The target was an RNA-binding protein from Eubacteriales, possibly a single domain of it.

Target sequence: MCESNAYLKDGDNEVMLMESVDTIEPYENGLKLMDSFGKQMFIKAKIKNMTLLNHRIILEKLPLDNL

The binder was a 126-residue nanobody, numbered here sequentially along the chain rather than by an antibody scheme.

Starting sequence: QVQLVESGGGLVQAGGSLRLSCAASGRTSSIYAVGWFRQAPGKEREIVGAIDWSTGKTYYADSVRGRVTISRDYAQNTVYLQMNSLKPEDTAVYYCAAIVVRRLSGNQYEVLDIYWGQGTQVTVSS

Computed backbone of the complex, before any changes:
Amino acid sequence: MCESNAYLKDGDNEVMLMESVDTIEPYENGLKLMDSFGKQMFIKAKIKNMTLLNHRIILEKLPLDNL
Amino acid sequence: QVQLVESGGGLVQAGGSLRLSCAASGRTSSIYAVGWFRQAPGKEREIVGAIDWSTGKTYYADSVRGRVTISRDYAQNTVYLQMNSLKPEDTAVYYCAAIVVRRLSGNQYEVLDIYWGQGTQVTVSS
Repeated sequence: MCESNAYLKDGDNEVMLMESVDTIEPYENGLKLMDSFGKQMFIKAKIKNMTLLNHRIILEKLPLDNL
Repeated sequence: QVQLVESGGGLVQAGGSLRLSCAASGRTSSIYAVGWFRQAPGKEREIVGAIDWSTGKTYYADSVRGRVTISRDYAQNTVYLQMNSLKPEDTAVYYCAAIVVRRLSGNQYEVLDIYWGQGTQVTVSS
């Protein structure tokens, strides 16, 4: 019914990364995303914000070489 | 390393049609998806639509639904944006972008980077 999409922020742009996101969980120093069909994406990013009424999850890249 | 070059922009009268091309070169086997975006003067860049590189599944923004079609040509590593019933408010610079991944397994991907083209101007006169 209500499905949220994940976007990666690249500068001022938002690029759709995954449609119908089911889960997002921490993984090492980034995130693991899984959609409703079991597709998994790993990305060195953090959640910047979520606008759930608009079905949007915005991710932001983490700096390289941070511990 | 992926390079994208847009082409096909220009001046067109309202009600007309235009087909844009996004030619990909380099490590094109790493492409997960290609998206089309546009940015009008003084506005935020917005997604127009996208295509999954392997399956050909397409997505369209509500603002253009029914007026655009995204397709691809695997032999030429090219993605097309067919725009119909053009309006003056479609005037913008149009960009393509590729999400590049490493495939870890058949259903697992590691996102590596996003590559952008330089843009192609579309101007729709009334």

The site lay mostly on strands of the target, around Leu8 to Leu17 and Gly38 to Ile43, with Glu19 in a nearby loop. The nanobody met it with all three binding loops (CDR1, CDR2 and CDR3) and part of its framework.

All structures and outcomes here were computed, and none was measured in an assay. Each variant was made from, and compared with, the best design so far, called the template. Edited residues always belong to the binder.

## Tyr32→Arg

With Tyr32→Arg in CDR1, the binder was predicted to fall far short of the template. The tyrosine had hydrogen-bonded to target Lys39 and rested against both it and Met41, whereas the variant could not be placed reliably on the target. Arginine probably gave up that ring packing while bringing a positive charge near the lysine. The edit was dropped.

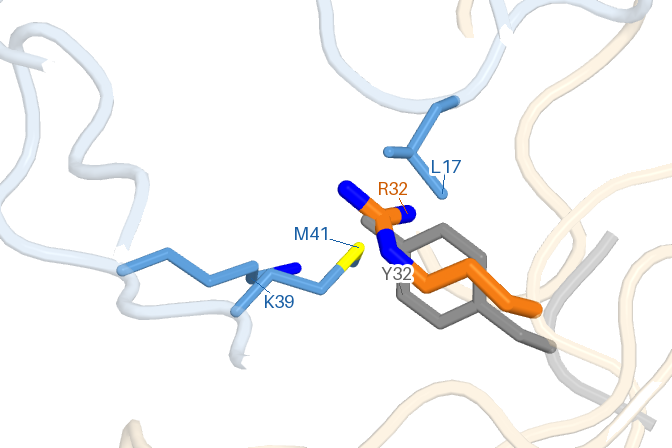
Tyr32→Arg, with the old side chain in gray, the new one in orange, and target Leu17, Lys39 and Met41 in blue. Dashes in these pictures mark polar contacts in a single prediction; the text follows the consensus of the predictions, so the two can differ.

## Asn107→Gln and Tyr109→Lys

Adding Asn107→Gln and Tyr109→Lys to CDR3 made predicted binding far weaker. Both original residues had lain against target Lys39 and paired their backbones with its strand, Asn107 at Gln40 and Tyr109 at Gln40 and Phe42. No dependable complex emerged for the variant. Repulsion between the new lysine and Lys39 was plausible, but the edits could not be judged separately. Neither was kept.

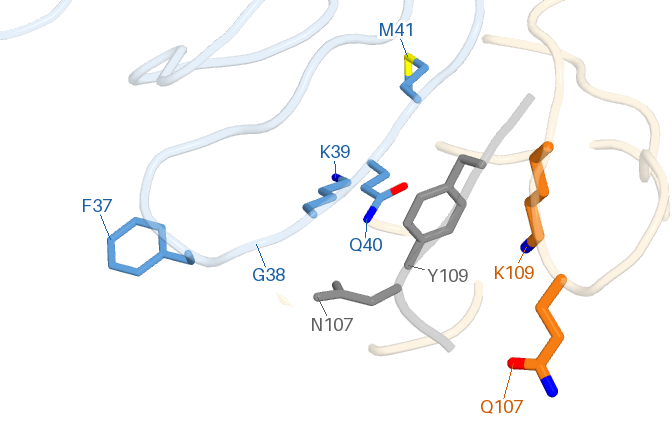
Asn107→Gln and Tyr109→Lys beside target Gly38, Lys39, Gln40 and Met41.

## Lys57→Arg

When Lys57→Arg was introduced in CDR2, modelled binding held steady. Both side chains formed a salt bridge with target Glu19, suggesting that either positive group could serve. The template retained lysine.

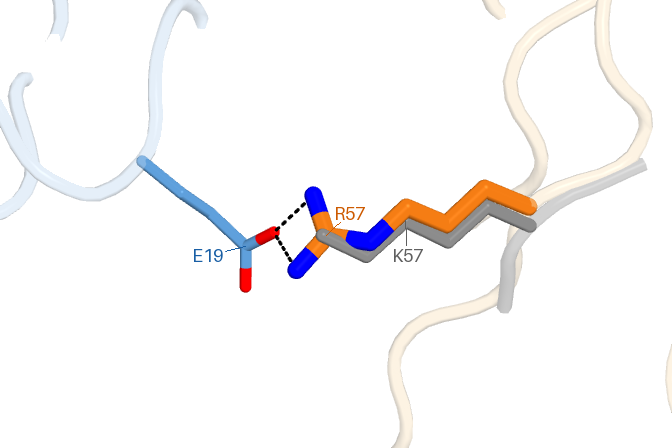
Lys57→Arg beside target Glu19.

## Ala33→Gln and Tyr59→Phe

The edits were Ala33→Gln in CDR1 and Tyr59→Phe in CDR2, and the predicted hold on the target tightened. Alanine had made no lasting contact, while glutamine just reached target Met16. Phe59 kept the tyrosine's contact with Met16 and also settled against Glu19. This variant alone could not divide the credit, and both edits entered the template.

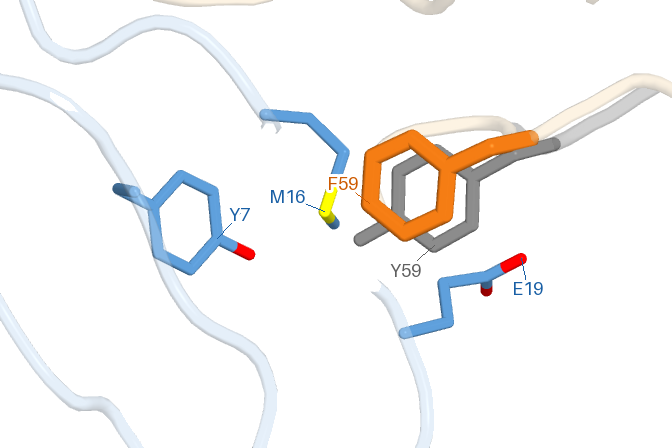
Tyr59→Phe near target Tyr7, Met16 and Glu19.

## Gln33→Leu

The Gln33→Leu variant underperformed the new template in the prediction. Leucine only grazed target Met16, just as glutamine had, so the contacts did not explain the loss. Glutamine stayed.

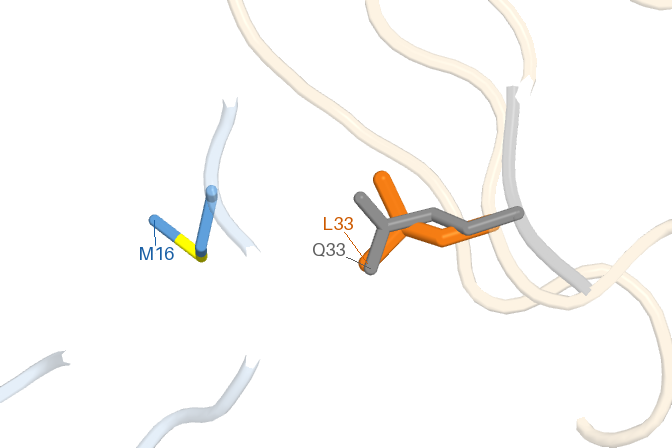
Gln33→Leu beside target Met16.

## Ile114→Tyr

Putting Ile114→Tyr into CDR3 was expected to weaken binding greatly. Isoleucine had nestled among target Leu8, Asp10 and Val15, but with tyrosine the binder found no convincing position. A long ring with a polar tip was probably a poor fit for that space, and the edit was discarded.

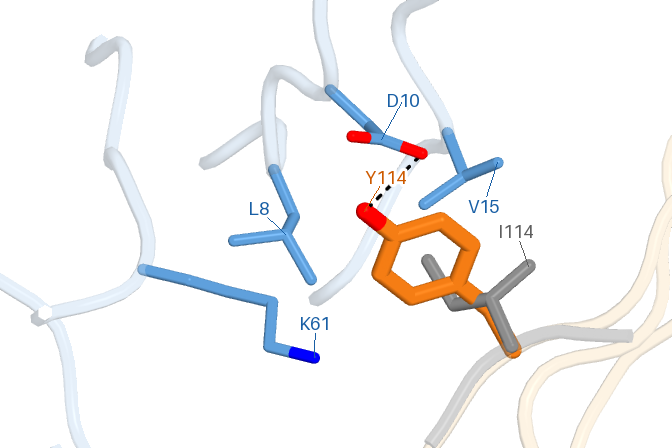
Ile114→Tyr near target Leu8, Asp10, Val15 and Lys61.

## Gln108→Trp

Introducing Gln108→Trp in CDR3 gave looser predicted binding. Glutamine had touched target Gln40 and Phe42 and hydrogen-bonded to the former. Tryptophan lost that bond but spread further, onto target Tyr27, Lys32 and Met41. Meanwhile binder Leu104 left Phe42 and binder Glu110 moved against it. The large ring may have disturbed the loop at a cost its wider reach did not repay. It was not kept.

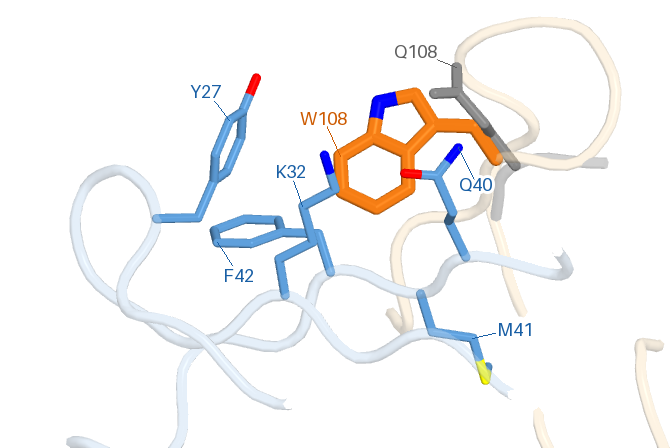
Gln108→Trp among target Tyr27, Lys32, Gln40, Met41 and Phe42.

## Ile99→Met and Tyr109→Arg

Two CDR3 edits, Ile99→Met and Tyr109→Arg, left the computed hold far looser. Methionine touched target Val15 and Leu17, as isoleucine had. Arg109 preserved the backbone pairing but moved from target Lys39 to Met41. A positive charge near Lys39 was again a suspect, though the methionine could also have contributed. Both were dropped.

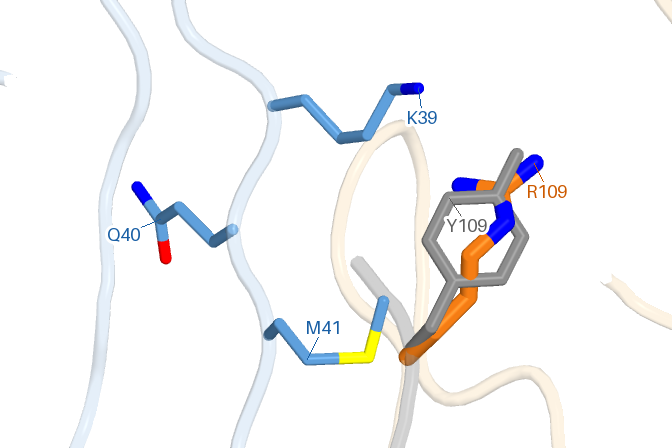
Tyr109→Arg near target Lys39, Gln40 and Met41.

## Gln33→Ile

With Gln33→Ile, the binder was predicted to do worse than the template. Isoleucine pressed more fully on target Met16, binder Tyr32 gained a hydrogen bond to the backbone of target Leu17, and binder Tyr109 reached Met41. However, binder Phe59 lost target Glu19. Together with the leucine variant, this suggested that position 33 preferred a polar group to extra hydrophobic surface, and glutamine remained.

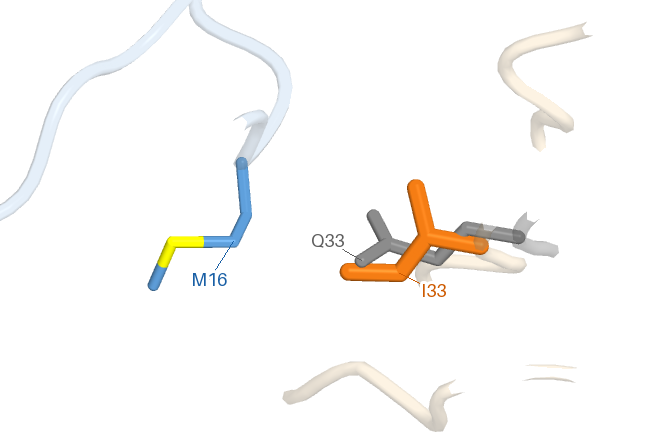
Gln33→Ile beside target Met16.

## Phe59→Tyr

Reversing an earlier edit with Phe59→Tyr weakened predicted binding. Tyrosine still lay on target Met16 but no longer on Glu19, perhaps because its hydroxyl shifted the ring. This isolated a benefit of phenylalanine, which stayed in the template.

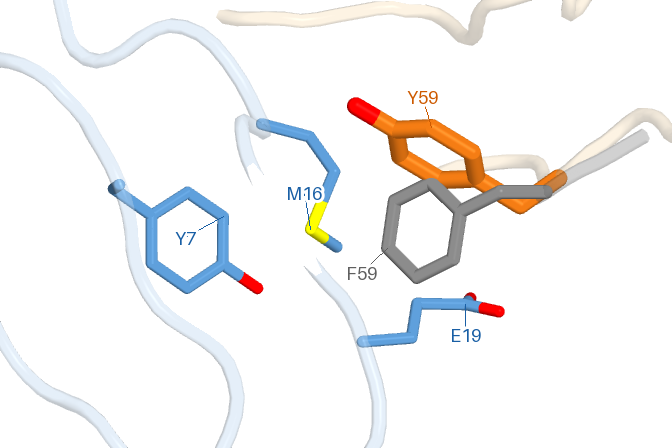
Phe59→Tyr near target Tyr7, Met16 and Glu19.

## Asn107→Gly

When Asn107→Gly was introduced, modelled binding loosened. Asparagine had hydrogen-bonded to the backbones of target Gly38 and Gln40 and leaned on Lys39, whereas glycine only brushed Lys39 and Gln40. Binder Gln108 also lost its bond to Gln40, although binder Gln33 gained one to the Met16 backbone. Removing the side chain probably slackened this end of the strand pairing. Asparagine was retained.

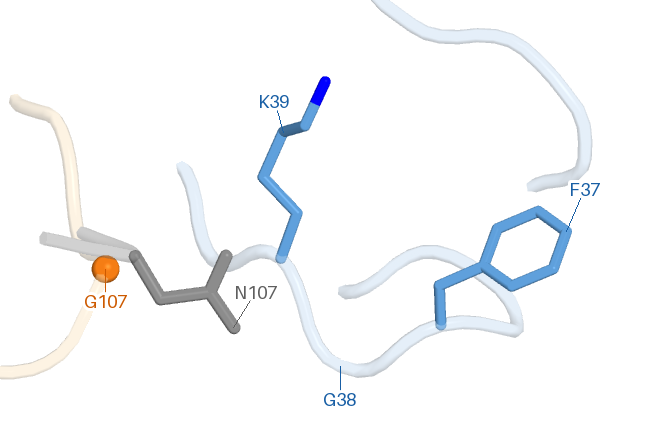
Asn107→Gly near target Phe37, Gly38 and Lys39.

## Ile114→Leu

The edit was Ile114→Leu, and the predicted hold became looser. Leucine kept target Asp10 and Val15 but missed Leu8. The two side chains are the same size and branch at different points, so shape seemed to matter here. Isoleucine stayed.

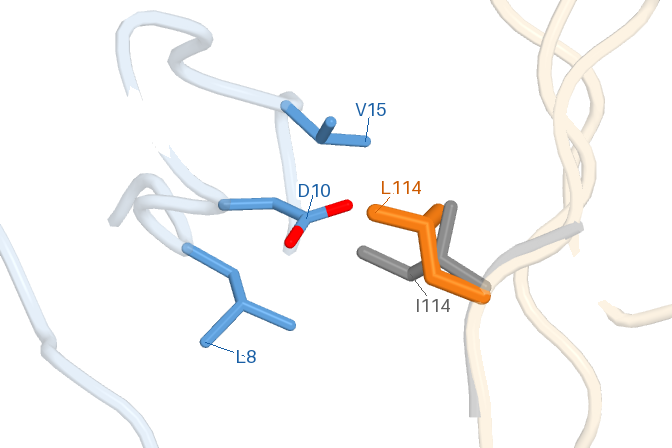
Ile114→Leu near target Leu8, Asp10 and Val15.

## Tyr109→Val

The Tyr109→Val variant performed about like the template in the prediction. Valine maintained the backbone bonds to target Gln40 and Phe42 and touched Met41 instead of Lys39. Binder Gln33 also bonded to the Met16 backbone, and binder Glu110 met Phe42. The ring thus appeared dispensable, which made its loss alone an unlikely explanation for the lysine and arginine variants. The template kept tyrosine.

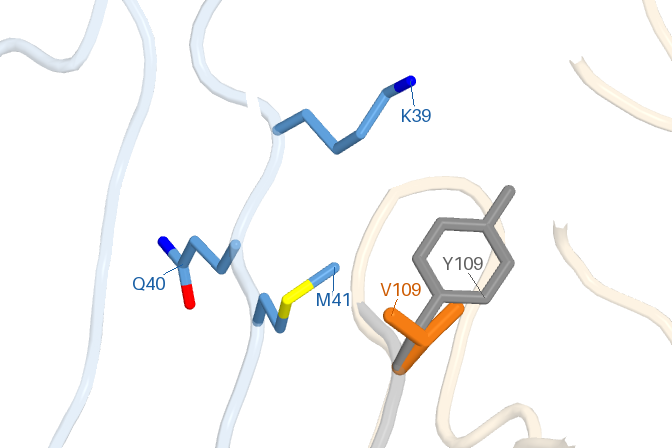
Tyr109→Val near target Lys39, Gln40 and Met41.

## Asn107→Tyr and Ile114→Leu

Adding Asn107→Tyr and Ile114→Leu together made predicted binding weaker. Tyr107 kept the backbone bond to target Gln40 but lost Gly38 and Lys39, and Leu114 again missed Leu8. Since the leucine was already unfavorable alone, the tyrosine's own effect remained uncertain. Neither was carried forward.

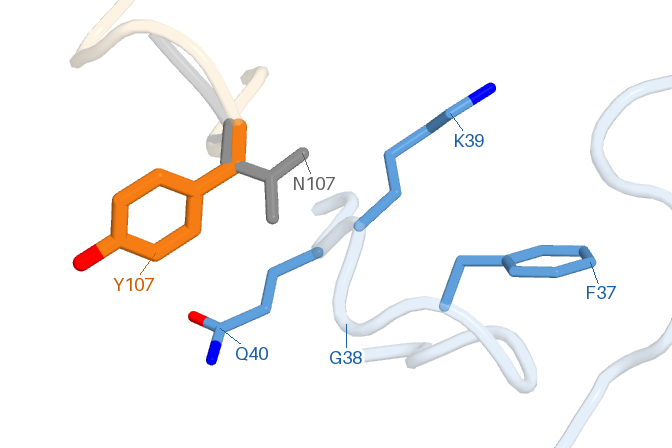
Asn107→Tyr near target Phe37, Gly38, Lys39 and Gln40.

## Ser105→Gly

Introducing Ser105→Gly in CDR3 gave tighter predicted binding. Neither serine nor glycine made steady contact with the target, so the effect was presumably indirect: glycine allows backbone angles that may have let the loop settle better. Binder Gln33 gained a hydrogen bond to the backbone of target Met16, and binder Tyr109 reached Met41. The bonds from binder Asn107 to target Gly38 and from Gln108 to Gln40 disappeared, suggesting that neither was essential. Gly105 joined the template.

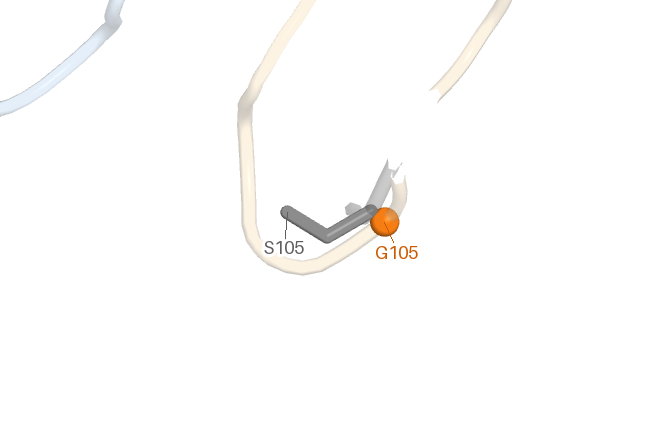
Ser105→Gly, with no target residue close enough to be drawn.

## Gln33→Ala and Phe59→Tyr

The edits Gln33→Ala and Phe59→Tyr restored two starting residues, and the computed hold loosened. Alanine lost the bond to the backbone of target Met16, while tyrosine left Met16 and only skimmed Glu19. Binder Val111 picked up target Met41. The result supported keeping Gln33 and Phe59 as a pair, though it did not isolate the glutamine's share.

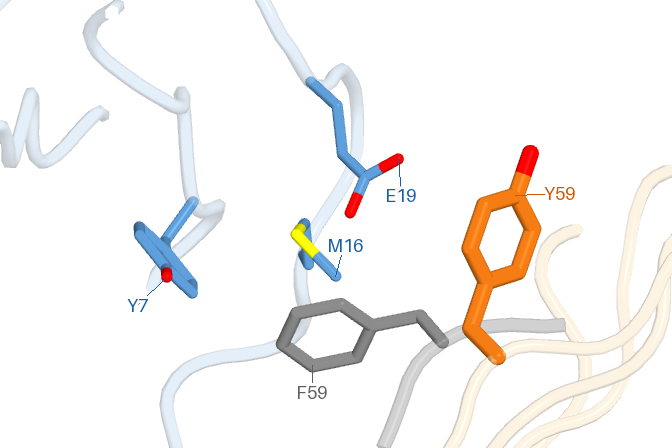
Phe59→Tyr near target Tyr7, Met16 and Glu19.

## Val111→Phe

With Val111→Phe in CDR3, the binder was predicted to outperform the template. Valine had touched target Ile43 and formed a backbone bond with Phe42. Phenylalanine kept both and extended to Leu8 and Leu17, while binder Ile114 gave up Leu8. The ring probably filled a hydrophobic patch that valine was too small to cover. The edit was carried forward.

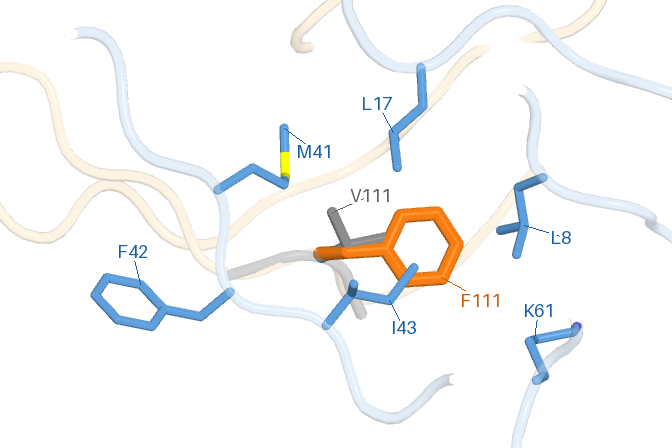
Val111→Phe among target Leu8, Leu17, Met41, Phe42, Ile43 and Lys61.

## Ile99→Trp

Adding Ile99→Trp was expected to make binding far weaker. Tryptophan kept the contacts with target Val15 and Leu17 and added a hydrogen bond to the Met16 backbone. Binder Asp113 gained a salt bridge with target Lys61, while binder Phe59 lost Glu19. These changes did not account for so large a drop, though the bulky ring may have crowded the interface. The edit was dropped.

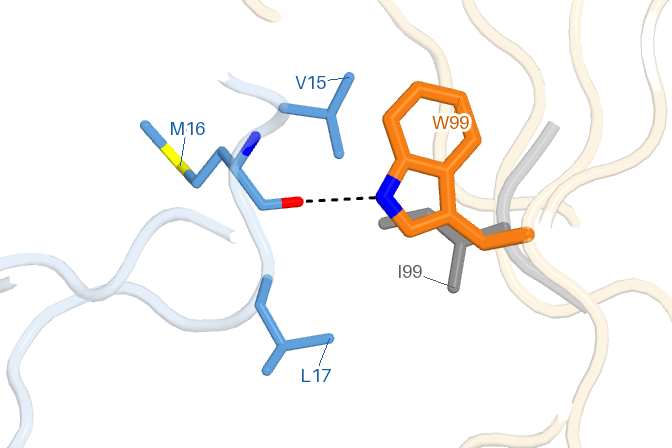
Ile99→Trp near target Val15, Met16 and Leu17.

## The resulting design

The best design overall carried Ala33→Gln, Tyr59→Phe, Ser105→Gly and Val111→Phe. It was predicted to bind far better than the starting nanobody, and its interface was modelled with confidence.

Final sequence: QVQLVESGGGLVQAGGSLRLSCAASGRTSSIYQVGWFRQAPGKEREIVGAIDWSTGKTFYADSVRGRVTISRDYAQNTVYLQMNSLKPEDTAVYYCAAIVVRRLGGNQYEFLDIYWGQGTQVTVSS

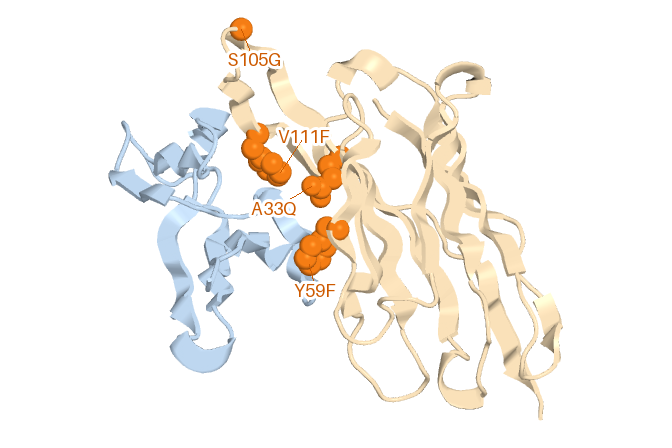
The whole final complex, with the target in pale blue, the binder in pale orange, and side chains that differ from the start as orange spheres.

## What this target wants from a binder

The predictions favored a CDR3 whose backbone paired with target Gln40 and Phe42 through positions 107, 109 and 111. Asparagine suited 107, glutamine did better than tryptophan at 108, and either tyrosine or valine served at 109. Glycine at 105 helped without touching the target.

The hydrophobic surface of target Leu8, Val15, Leu17 and Ile43 favored closely fitted side chains: phenylalanine at binder position 111 and isoleucine at 99 and 114. Framework Phe37, Arg45 and Trp116 also covered target Asn13 and Val15, but were never varied. Around target Met16 and Glu19, the predictions favored glutamine at 33, phenylalanine at 59, and lysine or arginine at 57.

Target Lys39 was met by binder Tyr32 and, in the final model, by a salt bridge from binder Asp52. The predictions argued against positive charge nearby, at 32 and, less certainly, at 109. They also disfavored leucine or isoleucine at 33, leucine at 114, and large rings at 99, 108 and 114. Extra contacts alone did not ensure tighter predicted binding, and added bulk paid off where the target appeared to have room for it.